Engineer: What surface does this 67-residue minibinder cover on the RNase H type-1 domain of the Gag-Pol polyprotein from avian leukosis virus subgroup A?

The target sequence is: PVPGPTAFTDASSSTHKGVVVWREGPRWEIKEIADLGASVQQLEARAVAMALLLWPTTPTNVVTDSAFVAKMLLKMGQEGVPSTAAAFILEDALSQRSAMAAVLHVRSHSEVPGFFTEGNDVADSQATFQAY

The starting binder is: QPAKFAQWGSWVVDDQELILEEIRKYVSPGEFKDFSERLQRIFDDTVETGDGEEFIRQVEALIAEAQ

Here is the predicted structure of the unmutated complex.
């Protein structure tokens, strides 16, 4: 973790959405992207990238339950940036930042009360929401 | 830093699943639930303060307790 705001991310293959949510005072704010042609892994990466770009000059925490994104970021740090769409999306977002980012890979669907469970539940709800 | 807390240039990865994989090596399934909940609280507490050094200290102490 780093001293700064926290954004929660999620994606859904059923709605074809990636989402970012964060708290401003008493309210949750939402940012979305929809892409019918993207895999859920690509949507997860795009959601994390959107969160990284919310505060490019401020230390930022980005929460994901994506093992794919977490493994990609670990690989990028250890081995360099692979030539994949997800790695390019993540590297491009990181390169636009001037402040430290922490990507927090956490378990989904936790029963432990707290900020992470609340934020993850909001992100999941927005990613799976279907307007009828 | 341990692989669970990797840092590169201007970013870090704090990986709850990798920490839980390490703890799982040493504890029973019943004990694992307690450690998992305590780890989530470490994440909650340290994200509010933004104290990455305290996060690492608490996680290392938790792993040491499991061993």
């Amino acid at each position: 973790p780093v001293p700064g705001p926290t954004a929660f991310t999620d994606a859904s293959s059923s709605t074809h959405k990636g989402v970012v949510v964060w708290r401003e005072g008493p309210r949750w704010e939402i940012k979305e992207i929809a892409d019918l042609g993207a895999s859920v892994q690509q949507l997860e990466a795009r959601a994390v990238a959107m969160a990284l770009l919310l505060w490019p000059t401020t230390p930022t925490n980005v929460v994901t339950d994506s093992a794919f994104v977490a493994k990609m970021l670990l690989k990028m740090g250890q081995e360099g940036v692979p030539s994949t769409a997800a790695a390019f999306i993540l590297e491009d977002a990181l390169s636009q930042r001037s402040a430290m980012a922490a990507v927090l890979h956490v378990r989904s669907h936790s029963e432990v009360p707290g900020f992470f469970t609340e934020g993850n539940d909001v992100a999941d709800s927005q990613a799976t929401f279907q307007a009828y | 830093q341990p692989a669970k807390f990797a840092q590169w240039g201007s970013w870090v990865v704090d990986d709850q699943e990798l920490i839980l994989e390490e703890i799982r090596k040493y504890v029973s399934p019943g004990e694992f639930k307690d450690f998992s909940e305590r780890l989530q609280r470490i994440f909650d507490d340290t994200v509010e303060t933004g104290d990455g050094e305290e996060f690492i200290r608490q996680v290392e102490a938790l792993i040491a307790e499991a061993q």

Analyst: It covers an exposed strand and the neighbouring helices and loops. The binder's strand pairs with the backbone of target A101, V103 and H105. Its first helix lies by target R107, and its second by target F115 and F116. All structures and outcomes here are computed, and none is confirmed by experiment.

Engineer: The start is our first parent sequence. In its second helix, R41 only grazes target V112. Does R to W at position 41 lose or gain affinity?

Analyst: Neither, by prediction, so the parent sequence stays. Tryptophan also just brushes target V112, which suggests its large ring finds little to cover.

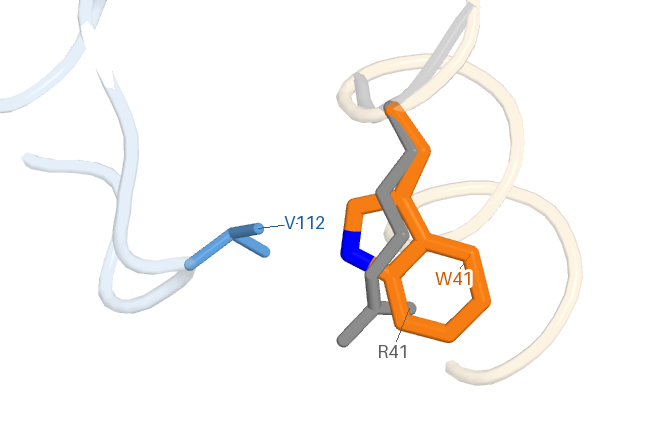
R to W at position 41 near target V112, with the old side chain gray, the new one orange and target residues blue. The close-ups each come from a single predicted structure, whose polar contacts are dashed; the text counts only contacts that most of the models share.

Engineer: Take W to R at position 8, D to E at 44 and G to L at 52. Loop residue W8 touches target L74, G77 and Q78, D44 hydrogen-bonds to the backbone of target F115 and F116, and G52 skims target P1. How does this variant stack up?

Analyst: Slightly ahead in predicted binding, and it becomes the parent sequence. R8 forms a salt bridge with target E91, E44 keeps the backbone bonds, and L52 remains marginal. The new charge pair may help, but no replacement is tested alone.

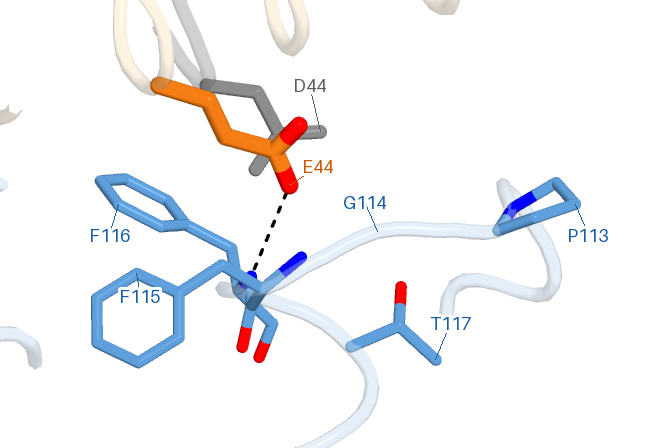
D to E at position 44, with target P113 through T117.

Engineer: Strand residue D14 rests against target P1 and L104 and pairs with target V103 and H105. Would ordering D to L at position 14 give me a better binder?

Analyst: No, an equivalent one is predicted, so D14 stays. Leucine keeps the same partners. The pairing runs through the backbone, which probably explains the tolerance.

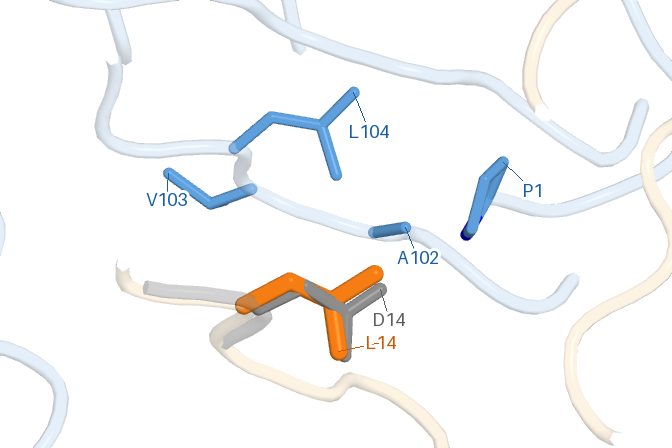
D to L at position 14, with target P1, A102, V103 and L104.

Engineer: A6 touches target L74, V12 pairs with the target strand beside A102, and F55 meets target P1. True or false: A to M at position 6, V to L at 12 and F to I at 55 together strengthen binding.

Analyst: False; predicted binding gets far weaker, and the variant is dropped. M6 has no stable contact, while L12 and I55 keep the old partners. Leucine favors strands less than valine does, but any of the three could be responsible.

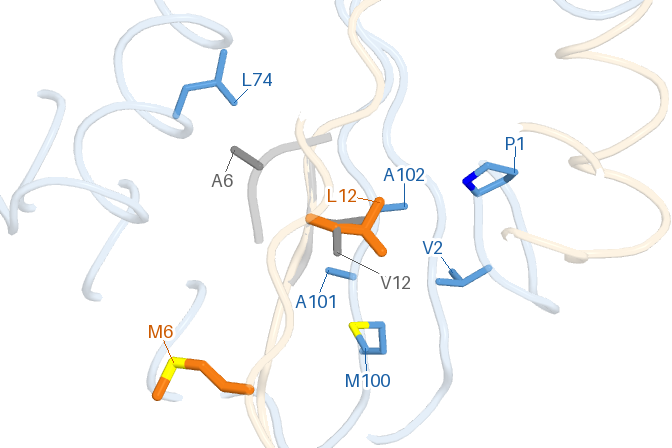
V to L at position 12 and A to M at 6, with target residues including L74, A101 and A102.

Engineer: Loop residue S10 bonds backbone to backbone with target A101. Would S to R at position 10 raise or lower binding?

Analyst: Neither; binding is expected to hold level, and serine stays. Arginine adds hydrogen bonds to the backbone of target R97 and S98 and touches target M100, while binder W11 loses target L73 and G77. These changes may cancel.

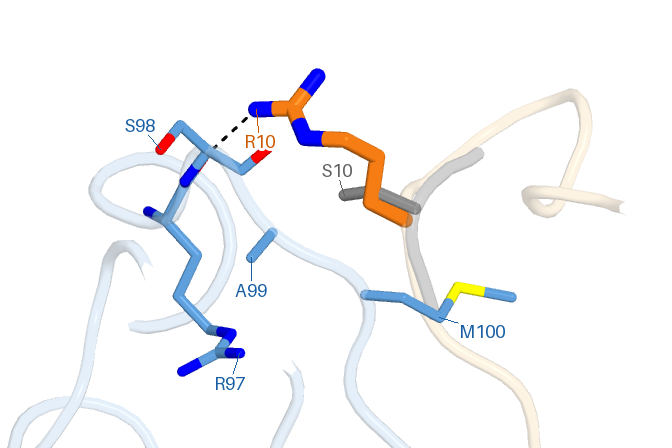
S to R at position 10, with target R97 through M100.

Engineer: In the second helix, V47 nestles against target N61, F115 and F116. Would V to I at position 47 bind less well?

Analyst: Yes, far less well in the prediction, so valine stays. Isoleucine keeps target N61 and F116 but loses F115, and binder E17 loses its salt bridge to target R107. The site may be too tight for an extra carbon.

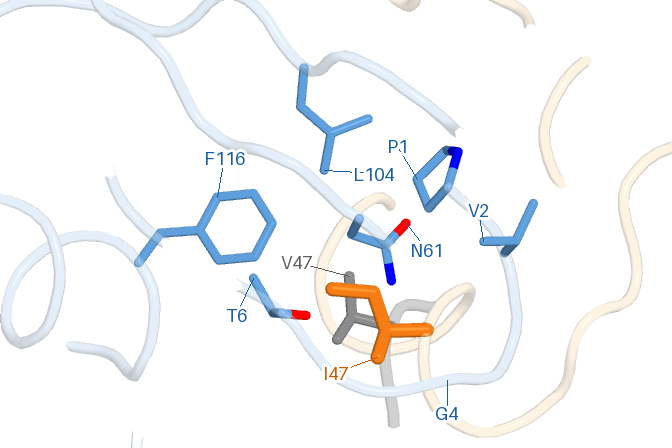
V to I at position 47, with target residues including T6, N61, L104 and F116.

Engineer: Consider F to M at position 5, S to G at 10 and T to G at 46. F5 has no settled contact, S10 pairs with target A101, and T46 touches target P1. Does this variant lose or gain affinity?

Analyst: It gains predicted affinity and becomes the parent sequence. M5 reaches target V81 and E91, G10 keeps the pairing, and G46 hardly meets target P1. Binder W11 adds a hydrogen bond to the backbone of target L73. A more flexible loop may settle better, though the credit can't be divided.

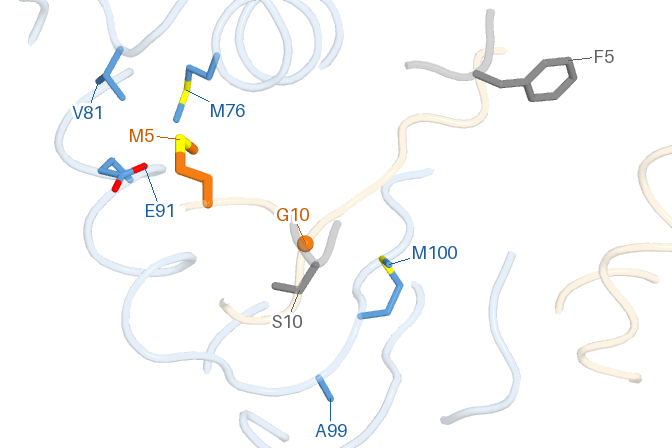
S to G at position 10 and F to M at 5, with target M76, V81, E91, A99 and M100.

Engineer: G9 skims target S98 through M100, D14 lies against target L104, and G46 grazes target P1. How does G to L at position 9, with D to H at 14 and G to I at 46, compare with the parent sequence?

Analyst: Far behind in modelled binding, so it is set aside. L9 touches target G77, H14 keeps the strand pairing, and I46 has no lasting contact. Binder V47 loses target N61 and L104, hinting at a displaced second helix, with no single cause identifiable.

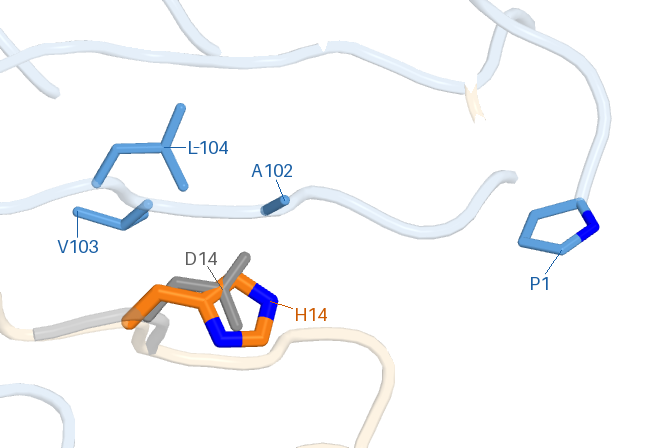
D to H at position 14, with target P1, A102, V103 and L104.

Engineer: In this parent sequence D14 still touches target L104, but no longer target P1. Would D to L at position 14 give me a better binder now?

Analyst: No, the prediction is again equivalent, and aspartate stays. Leucine regains target P1 and preserves the backbone bonds, so a greasier side chain here seems to add little.

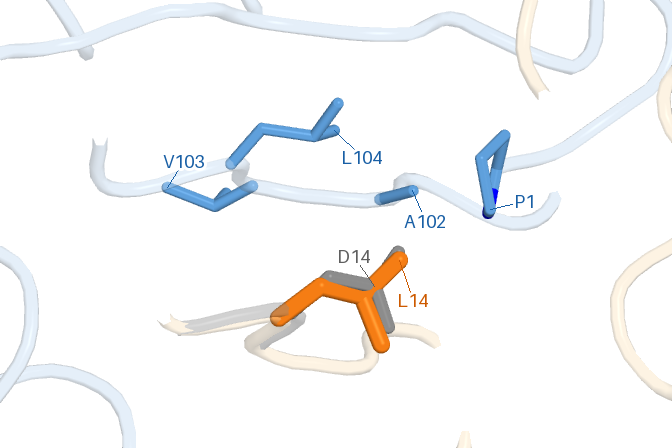
D to L at position 14, beside target P1 and A102 through L104.

Engineer: Loop residue G9 makes only glancing contact with target S98 through M100. True or false: G to M at position 9 strengthens binding.

Analyst: False; computed binding is essentially unchanged, and glycine stays. Methionine touches target G77 while binder W11 loses it, perhaps just trading one contact for another.

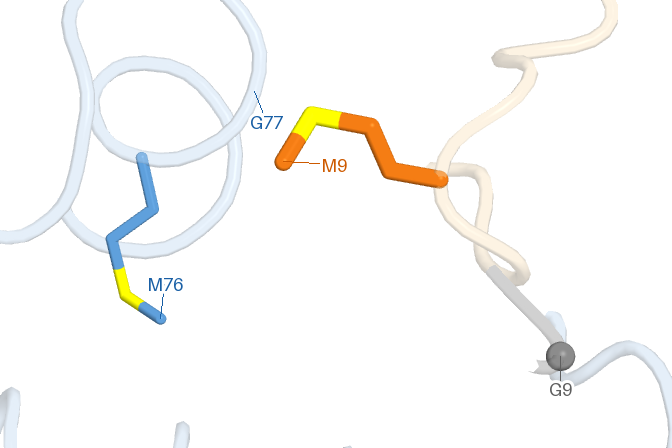
G to M at position 9, with target M76 and G77 and the old binder laid onto the new pose.

Engineer: In the second helix, F43 lies against target L104 and F116. Would F to I at position 43 raise or lower binding?

Analyst: It is expected to lower it greatly, so phenylalanine stays. Isoleucine reaches only target F116, and binder E44 and V47 lose contacts too. The ring probably spans a hydrophobic patch that the shorter side chain can't fill.

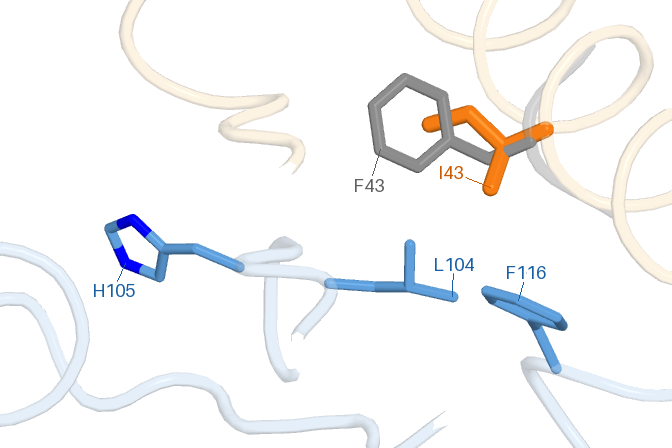
F to I at position 43, with target L104, H105 and F116.

Engineer: Its neighbour E44 hydrogen-bonds to the backbone of target F115 and F116. Would E to H at position 44 bind less well?

Analyst: Yes, far less well as modelled, so glutamate stays. Histidine touches target V112, G114 and F116 but makes neither bond. A carboxylate suits the exposed backbone amides at the start of a helix, and losing that cap is the likely cost.

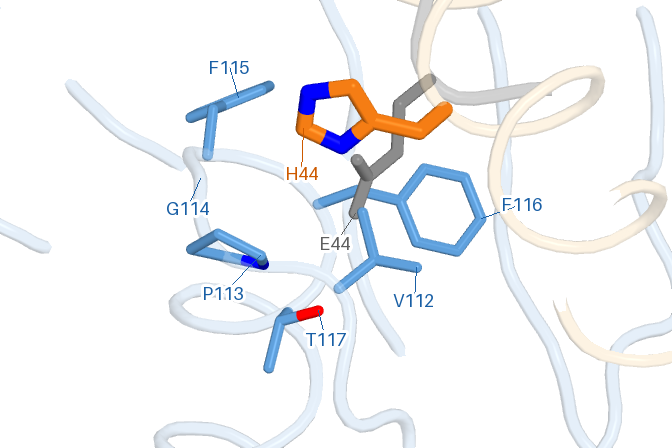
E to H at position 44, with target V112 through T117.

Engineer: Strand residue W11 touches target L73, M76, G77, L94 and A101, and hydrogen-bonds to that L73's backbone. Does W to M at position 11 lose or gain affinity?

Analyst: It gains slightly in the prediction and becomes the parent sequence. Methionine touches just target L73 and L94, and binder G9 gains a backbone bond with target R97. A flexible chain may fit between the leucines more easily, though the contacts alone don't explain the gain.

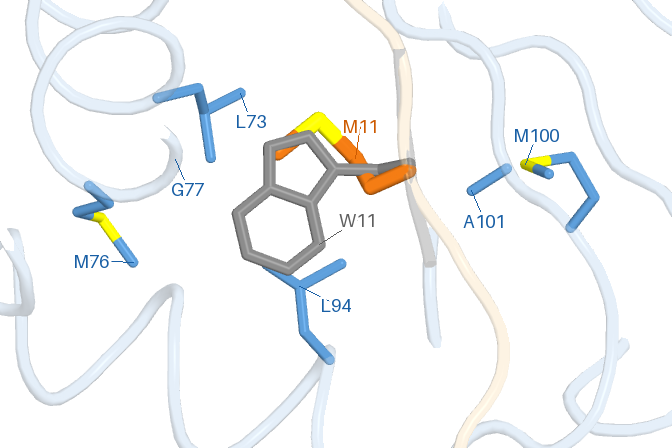
W to M at position 11, with target residues including L73, M76, G77 and L94.

Engineer: R8 forms a salt bridge with target E91, D14 touches target L104, and E37 touches target V112. How does R to Y at position 8, with D to I at 14 and E to K at 37, stack up?

Analyst: Behind on predicted binding, so it isn't kept. Y8 hydrogen-bonds to target E91 and touches target G77 and L94, while I14 and K37 keep the old partners. Losing the charge pair may matter, but that isn't isolated.

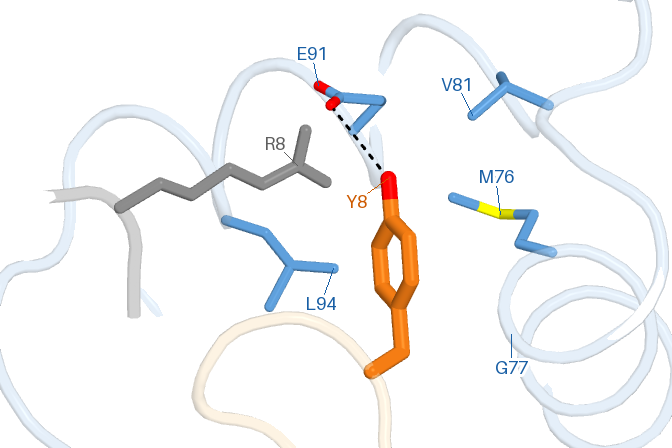
R to Y at position 8, with target residues including G77, E91 and L94 and the old binder laid onto the new pose.

Engineer: R8 pairs with target E91, V13 sits against target L73 and L74, and G50 brushes target V2 and P3. Would ordering R to D at position 8, V to K at 13 and G to L at 50 give me a better binder?

Analyst: No, a far worse one is predicted, and the parent sequence stands. The binder can't be placed reliably, so its contacts are unknown. Plausibly, aspartate repels target E91 and lysine puts a charge against the leucines.

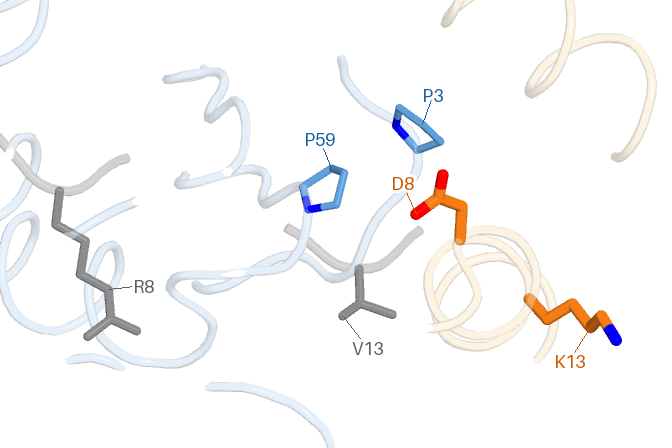
R to D at position 8 and V to K at 13, with target P3 and P59 and the old binder laid onto the new pose.

Engineer: Which design ranks best overall?

Analyst: The variant carrying M5, R8, G10, M11, E44, G46 and L52. Its predicted binding is far better than the start's, and its interface is modelled with confidence, although M5 no longer shows a steady contact.

Its sequence is: QPAKMAQRGGMVVDDQELILEEIRKYVSPGEFKDFSERLQRIFEDGVETGDLEEFIRQVEALIAEAQ

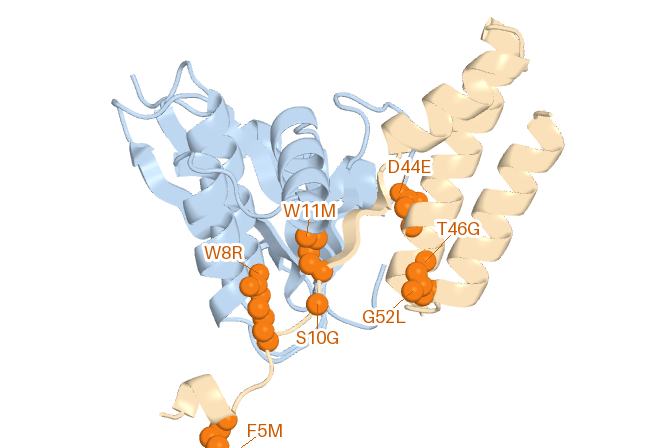
The final complex, with the target pale blue, the binder pale orange and side chains that differ from the start as orange spheres.

Engineer: What does this target want from a binder?

Analyst: The predictions favor backbone pairing from binder positions 10, 12, 14 and 16 to target A101, V103 and H105, with hydrophobic M11 and V13 against target L73, L74 and L94. Single replacements speak most clearly in the second helix, favoring aromatic F43, a carboxylate at 44 and compact V47 around target F116. They argue against isoleucine at 43 or 47 and histidine at 44.

Less certainly, since those replacements come in groups, they favor a positive charge at 8 facing target E91 and glycine at 10, and disfavor an acid at 8 or a charge at 13. Larger or greasier side chains tried alone at 9, 10, 14 and 41 bring no predicted gain.